# Nanobody mutations against a RelE/ParE family toxin

The target is a type II toxin-antitoxin system RelE/ParE family toxin from Flavobacterium.

Target sequence: MIRKVIISSKAQNSLVEIAGYIENKFSVNARIIFMKKFRDSVLIASENPKIFPLSLNDKKLHKCVVTKQTSFLYKFNPTKLEIISIFDTRQNPNKIKKDIK

Starting nanobody (both chains are numbered sequentially): EVQLVESGGGLVQPGGSLRLSCAASGRTFSTYAMGWFRQAPGKGRELVASIRAGSGETYYPDSVEGRFTISRDNAKRMVYLQMNSLRAEDTAVYYCAADDQPRYTGIFLYWGQGTQVTVSS

Here is the predicted structure of the unmutated complex.
């Protein structure tokens, strides 16, 4: 059964900020490539959520590494995948501790 | 691949209403998730509405909930954003967005060129 994907408001805002950064720094095409990788990683997690390891910072959450710079934290049950936060190393590292709470 | 063209932006007074339209290209429009983002001067883009393929389930952030309504017409390949009770802080460029993957994830690959909405006395 395929899980419904739910993205928190905080995670959605972070994703848009990261995508905007990539577009501005590199190109529209670079943003599309990044967003496709992100979307495809979310689909993988929603179908097989145990494939990615538990987060070292919060063992209740799993961490999916999308690129060298971008990861997301999620939790799941049989019907849902909930994206809690998105971390990007080009942003402030302390932001991830606040989002995990 | 997917081309999006927004229209219907303009100048409106506070408390007024405006309807944005988005024409989408693509042979399988009915399977696309659609959304609207906005970008105010000096700020990042924020999602203000989305609508799922299939179910038609919608999402709105608190800042526009109750004032904005997204809808779609699959036969015409159109997405609309009805904006009511407009405020000065709604002033922004509004972008239509689409994901060509039929399964909804809240993640959008394609964005239009934008249409300006200005709420001013």
């Amino acid at each position: 059964m395929i899980r419904k994907v739910i993205i928190s408001s905080k995670a959605q805002n972070s994703l848009v900020e990261i995508a905007g950064y990539i577009e501005n720094k590199f190109s529209v095409n670079a943003r599309i490539i990044f967003m496709k990788k992100f979307r495809d990683s979310v689909l993988i997690a929603s179908e097989n959520p145990k494939i990615f390891p538990l987060s070292l910072n919060d063992k209740k959450l799993h961490k999916c590494v999308v690129t060298k710079q971008t990861s997301f934290l999620y939790k799941f049950n049989p019907t849902k995948l909930e994206i809690i936060s998105i971390f990007d190393t080009r942003q402030n590292p302390n932001k991830i501790k606040k989002d995990i709470k | 691949e997917v081309q999006l063209v927004e229209s219907g932006g303009g100048l409106v007074q506070p408390g007024g209403s405006l309807r944005l339209s988005c024409a989408a290209s693509g042979r399988t429009f009915s399977t696309y998730a659609m959304g609207w983002f906005r970008q105010a001067p000096g700020k990042g883009r924020e999602l203000v509405a989305s609508i799922r393929a299939g179910s038609g389930e919608t999402y709105y952030p608190d800042s526009v909930e109750g004032r904005f309504t997204i809808s779609r017409d699959n036969a015409k390949r159109m997405v609309y954003l009805q904006m009511n009770s407009l405020r000065a802080e709604d002033t922004a460029v509004y972008y239509c967005a689409a994901d060509d993957q039929p399964r909804y994830t809240g993640i959008f690959l394609y964005w239009g060129q934008g249409t300006q909405v200005t709420v001013s006395s």

Nothing here is measured in a lab: every structure and outcome is a computed prediction.

## Design 1

Q: The binder's CDR3 residue Tyr104 grazes target Val5. Does Tyr104Ser favour or disfavour predicted binding?

A: It favours binding and becomes the incumbent, the best design so far. Serine makes no lasting contact, but binder Arg52 gains a hydrogen bond to target Val5's backbone. Removing the ring may let the surfaces settle closer.

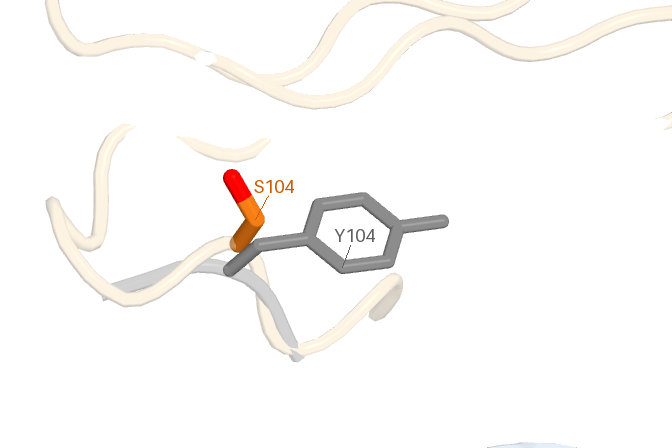
Tyr104Ser, with the old side chain gray and the new orange; target residues, blue in these close-ups, are too distant to appear. Each close-up shows one of several predicted models, with close polar atoms joined by dashes; some don't hold up in repeat predictions, and the text doesn't count them.

## Design 2

Q: Gly106 in CDR3 hydrogen-bonds through its backbone to target Gln12. Is the Gly106Gln variant predicted to bind more tightly than the incumbent?

A: Yes, more tightly, and it is carried forward. The same bond persists, so the contacts do not explain the gain.

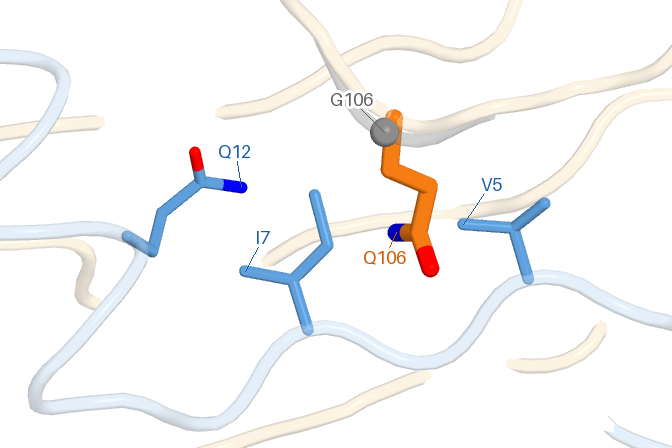
Gly106Gln with target Val5, Ile7 and Gln12.

## Design 3

Q: Arg52 in CDR2 hydrogen-bonds to target Val5's backbone and lies against the like-charged Lys4. Gln101 in CDR3 rests on target Arg39 and Leu43. Identify the impact of Arg52Gly + Gln101Leu on predicted binding strength.

A: It decreases sharply. Gly52 has no stable contact, Leu101 keeps only target Arg39, and binder Leu47 loses its backbone hydrogen bond to target Asn13. Either mutation could be responsible.

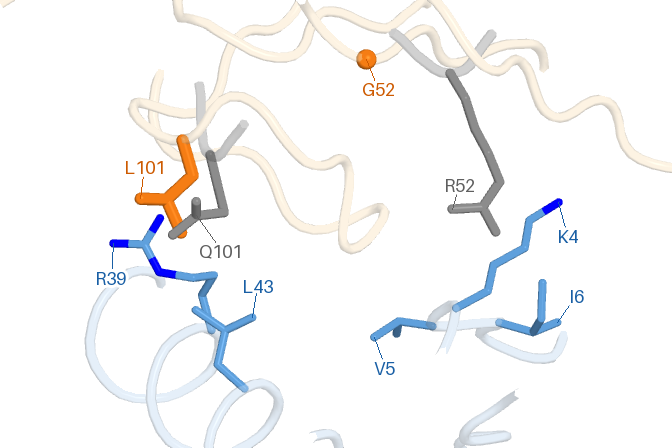
Arg52Gly + Gln101Leu with target Lys4, Val5, Arg39 and Leu43.

## Design 4

Q: Tyr110 in CDR3 sits against target Ile32. Comment on whether Tyr110Met favours or disfavours predicted binding.

A: It strongly disfavours binding, and the complex cannot be modelled reliably. A flexible methionine may lack the support that the broad ring provides.

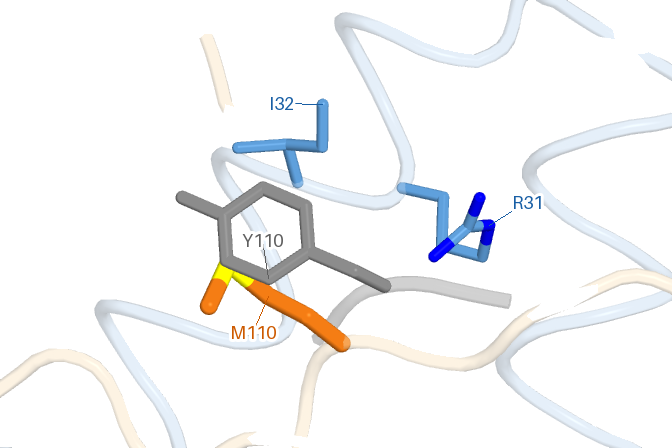
Tyr110Met with target Arg31 and Ile32.

## Design 5

Q: Gln101 contacts target Arg39 and Leu43. Is Gln101Leu alone expected to bind more tightly than the incumbent?

A: No, far less tightly. Leucine touches the same residues, but binder Phe37 loses target Gln12 and Tyr110 loses target Ile32. A branched side chain here may shift the binder's seating.

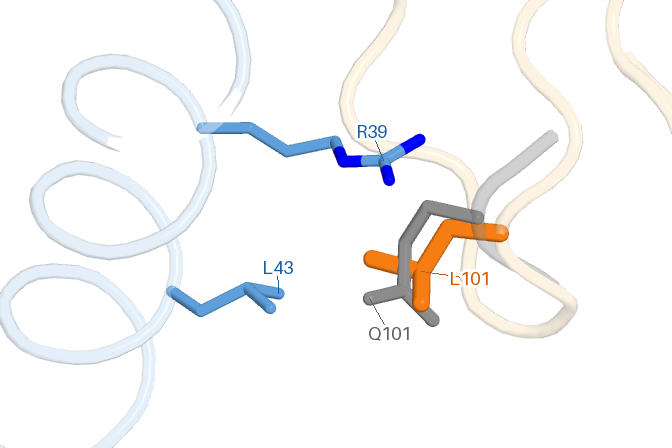
Gln101Leu with target Arg39 and Leu43.

## Design 6

Q: Ile107 in CDR3 nestles among target Ile7, Leu15, Phe38, Arg39 and Val42. What is the impact of Ile107Leu on predicted binding strength?

A: It falls steeply. Leucine loses target Leu15 and Arg39, and binder Leu47 parts from target Gln12 and Asn13. The two side chains are isomers, so this largely hydrophobic pocket appears to select for shape.

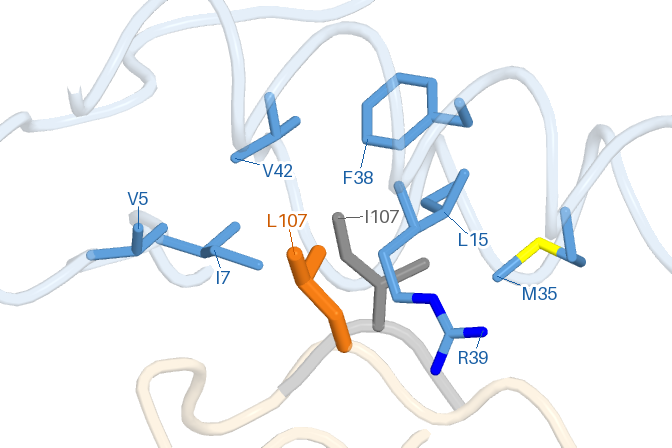
Ile107Leu with target Ile7, Leu15, Phe38, Arg39 and Val42.

## Design 7

Q: Arg103 in CDR3 touches target Ile2 and Leu43, hydrogen-bonds to Ser46 and the Arg3 backbone, and forms a salt bridge with Glu47. Does Arg103Leu favour or disfavour predicted binding?

A: It disfavours binding. Only the contact with target Ile2 survives. Leucine has neither charge nor side-chain hydrogen-bond donors, which probably accounts for the loss.

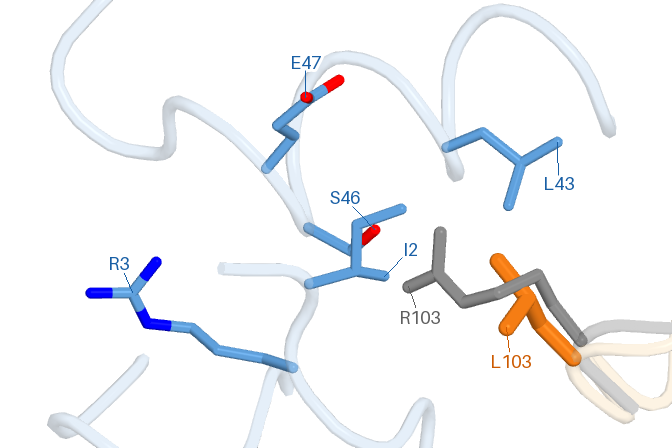
Arg103Leu with target Ile2, Arg3, Leu43, Ser46 and Glu47.

## Design 8

Q: Ile107 fills the target's hydrophobic pocket, and neighbouring Phe108 lies against target Gln12. Is Ile107Ala + Phe108Met predicted to bind more tightly than the incumbent?

A: No, much less tightly, and no dependable binding arrangement emerges. Alanine would leave the pocket underfilled, though the two effects cannot be separated.

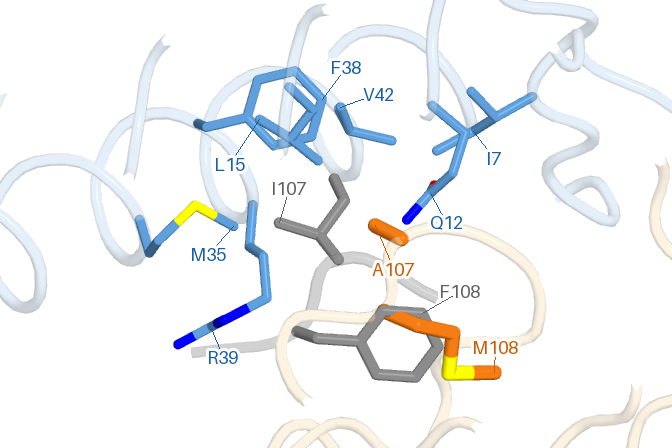
Ile107Ala + Phe108Met with target Gln12, Leu15, Phe38 and Val42.

## Design 9

Q: Glu57 in CDR2 forms a salt bridge with target Lys4, while Ile107 occupies the pocket. Identify the impact of Glu57Tyr + Ile107Leu on expected binding strength.

A: It decreases greatly, and the binder's placement is uncertain. Tyrosine cannot supply the negative charge, but Ile107Leu is already damaging alone, so this says little about position 57.

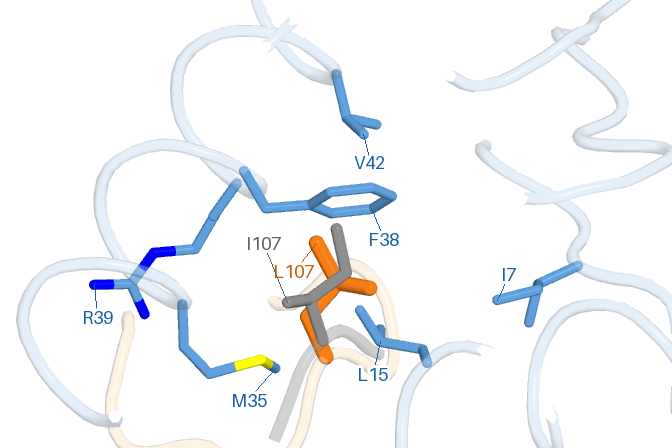
Ile107Leu with target Ile7, Leu15, Phe38 and Val42.

## Design 10

Q: Thr105 in CDR3 rests against target Arg39 and Leu43. Comment on whether Thr105Tyr favours or disfavours predicted binding.

A: It disfavours binding. Tyrosine only skims target Val5 and Ile7. Binder Trp111 gains target Ala19 and Gly20, but Ile107 loses target Leu15, suggesting that the large ring displaces the loop.

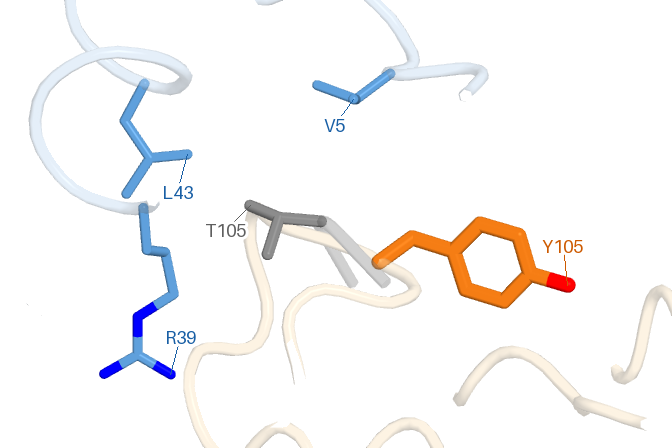
Thr105Tyr with target Val5, Arg39 and Leu43.

## Design 11

Q: Arg103 makes polar links to target Arg3, Ser46 and Glu47 and touches Ile2 and Leu43. Is Arg103Ala predicted to bind more tightly than the incumbent?

A: No, less tightly. Alanine merely brushes target Leu43. Like the leucine variant, this points to a need for arginine's reach and charged tip.

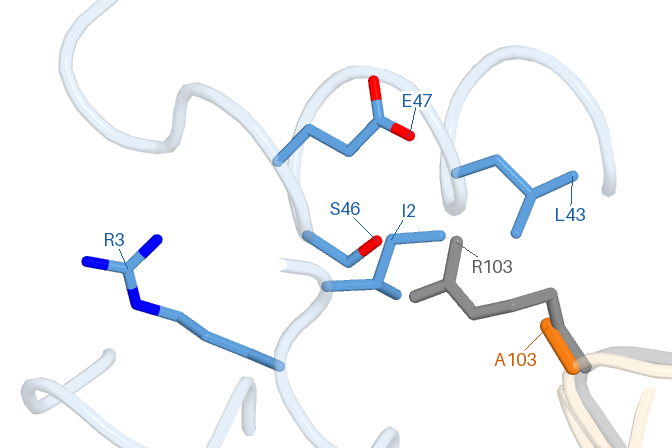
Arg103Ala with target Ile2, Arg3, Leu43, Ser46 and Glu47.

## Design 12

Q: Tyr59 in CDR2 hydrogen-bonds to target Ser9, and Gln101 lies on target Arg39 and Leu43. How does Tyr59Phe + Gln101Gly affect predicted binding strength?

A: It increases, making this the incumbent. Phe59 only grazes target Ser9, and Gly101 target Arg39. Binder Pro102 now meets target Leu43, while Thr105 trades target Arg39 for Val5. Glycine may let the loop reseat, but neither mutation is tested alone.

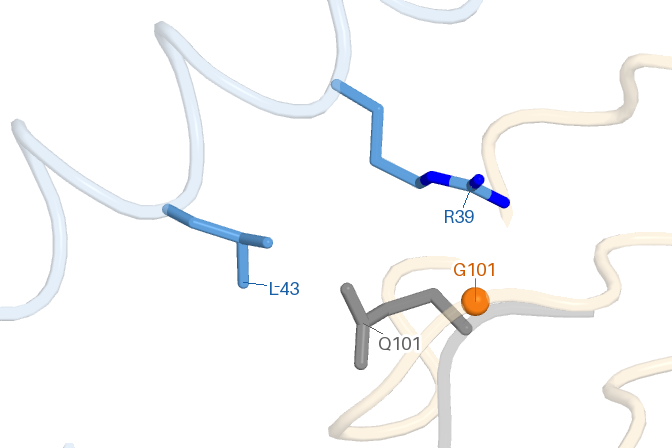
Gln101Gly with target Arg39 and Leu43.

## Design 13

Q: Asp100 in CDR3 forms a salt bridge with target Arg39, which Gly101 touches lightly. Does Asp100Gln + Gly101Thr favour or disfavour predicted binding?

A: It strongly disfavours binding. Thr101 reaches target Arg39 and Leu43, but Gln100 has no lasting contact, and binder Asp99 also loses its salt bridge to target Arg39. Lost charge, added bulk or both may be responsible.

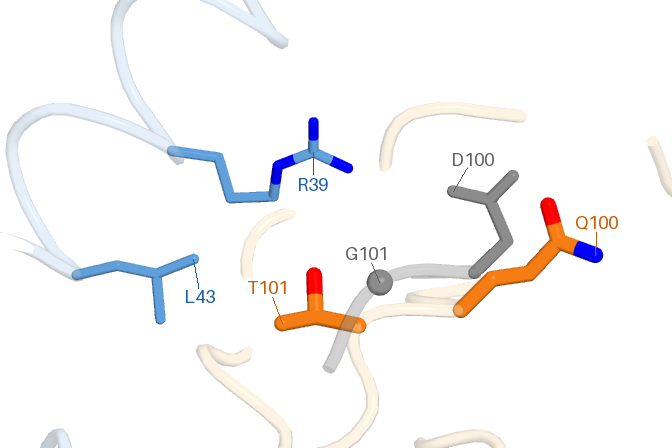
Asp100Gln + Gly101Thr with target Arg39 and Leu43.

## Design 14

Q: Gly101 makes only slight contact with target Arg39. Is Gly101His expected to bind more tightly than the incumbent?

A: No, far less tightly. Histidine meets target Arg39 and Leu43, but binder Leu47 loses its hydrogen bond to target Asn13 and Arg52 leaves target Lys4. As with leucine, bulk here seems to disturb distant contacts.

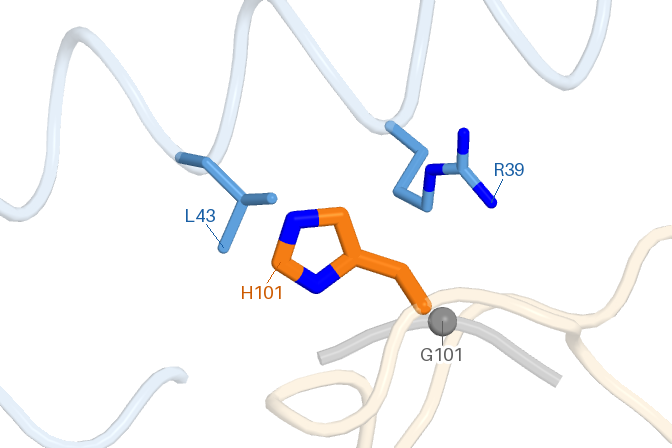
Gly101His with target Arg39 and Leu43.

## Design 15

Q: Gly101 skims target Arg39. Leu109 in CDR3 lies along target Met35, Lys36 and Arg39, with a backbone hydrogen bond to Arg31. Identify the impact of Gly101Phe + Leu109Gln on predicted binding strength.

A: It drops sharply, leaving no trustworthy model of the complex. The ring may crowd position 101, and polar glutamine may suit the target's helix less well than leucine does.

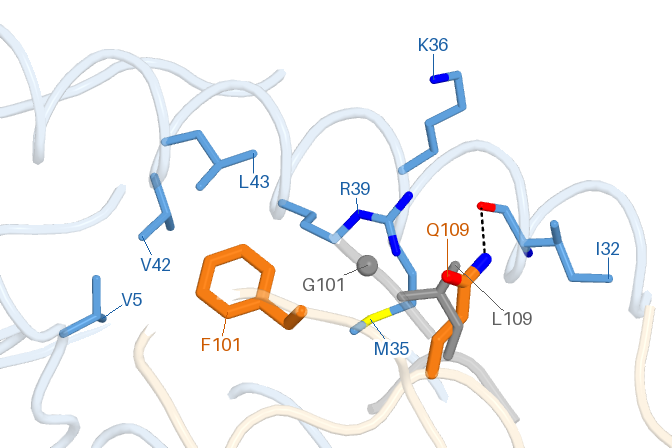
Gly101Phe + Leu109Gln with target Met35, Lys36, Arg39 and Leu43.

## Design 16

Q: Thr105 touches target Val5 and Leu43, and Ile107 sits in the pocket. Comment on whether Thr105Asn + Ile107Pro favours or disfavours predicted binding.

A: It heavily disfavours binding, and the binder cannot be placed reliably. Asparagine lacks threonine's methyl group and proline constrains the backbone, so either could spoil the fit.

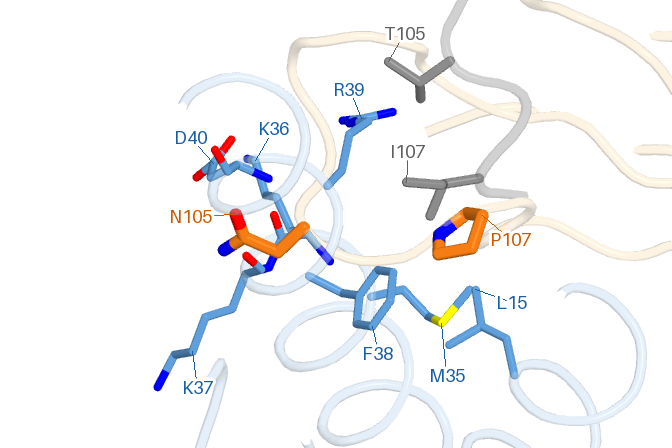
Thr105Asn + Ile107Pro laid onto the earlier design's pose, with target Leu15, Met35, Phe38 and Arg39.

## Design 17

Q: Arg52 touches target Lys4 and hydrogen-bonds to Val5's backbone, while Tyr110 rests on target Ile32. Is Arg52Leu + Tyr110His predicted to bind more tightly than the incumbent?

A: No, less tightly. Leu52 only brushes target Lys4, and His110 target Arg31. Removing the like-charge pairing apparently does not make up for the lost hydrogen bond and packing.

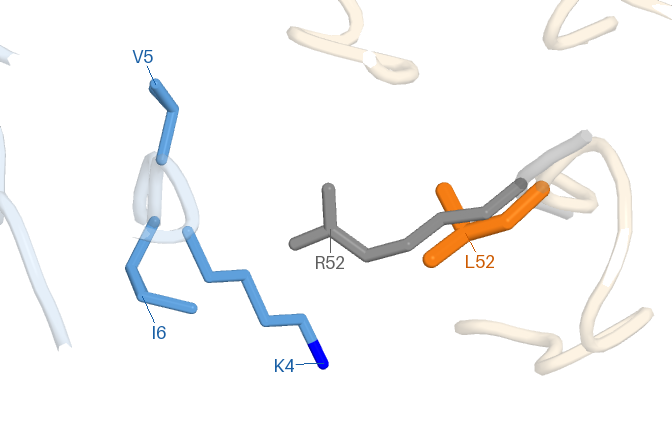
Arg52Leu with target Lys4, Val5 and Ile6.

## Design 18

Q: Asp99 in CDR3 forms a salt bridge with target Arg39. What does Asp99Asn do to predicted binding strength?

A: It decreases greatly. Asparagine holds no stable contact, binder Pro102 loses target Leu43, and Phe108 loses target Gln12. The shape hardly changes, so the missing charge is the likely cause.

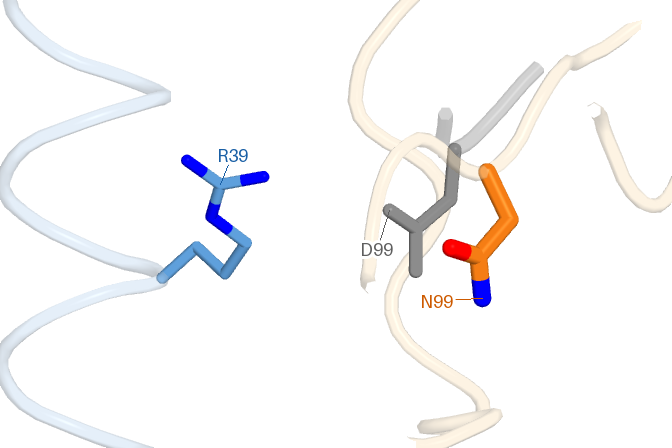
Asp99Asn with target Arg39.

## Design 19

Q: Ile107 contacts target Ile7, Leu15, Phe38, Arg39 and Val42. Does Ile107Pro alone favour or disfavour predicted binding?

A: It strongly disfavours binding, and no credible complex is found. Proline probably neither fills the pocket nor preserves the loop's shape.

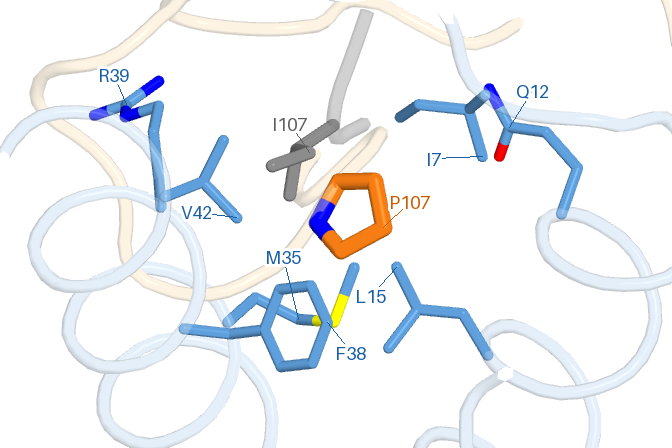
Ile107Pro laid onto the earlier design's pose, with target Ile7, Leu15, Phe38 and Val42.

## What this target wants

Design 12 is the best overall, carrying Tyr59Phe + Gln101Gly + Tyr104Ser + Gly106Gln. It is predicted to bind far better than the starting nanobody, with a confidently modelled interface.

Final sequence: EVQLVESGGGLVQPGGSLRLSCAASGRTFSTYAMGWFRQAPGKGRELVASIRAGSGETFYPDSVEGRFTISRDNAKRMVYLQMNSLRAEDTAVYYCAADDGPRSTQIFLYWGQGTQVTVSS

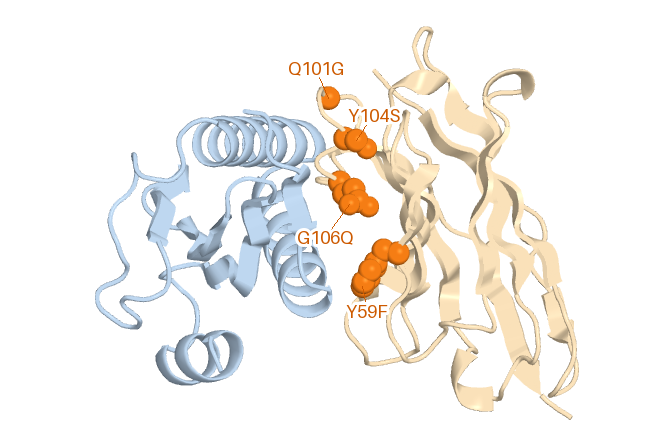
The final complex, with the target pale blue, the binder pale orange and side chains that differ from the start as orange spheres.

The predictions favour an interface led by CDR3. They point to isoleucine at 107 for the target's hydrophobic pocket, a negative charge at 99 for target Arg39, arginine at 103 for target Arg3, Ser46 and Glu47, and tyrosine at 110 against target Ile32. Compact residues suit 104 and 105, and glutamine outdoes glycine at 106. Glycine at 101 also looks favourable, though it arrives together with Phe59.

Binder Arg52, Glu57, Asp100, Phe108 and Leu109 seem worth keeping, but they are only changed in pairs. Framework residues Phe37, Arg45, Leu47 and Trp111 add modelled contacts and are untested.

The predictions argue against reshaping Ile107, neutralising Asp99 or Arg103, and placing bulky side chains at 101 or 105, where new local contacts tend to come at the expense of others across the interface.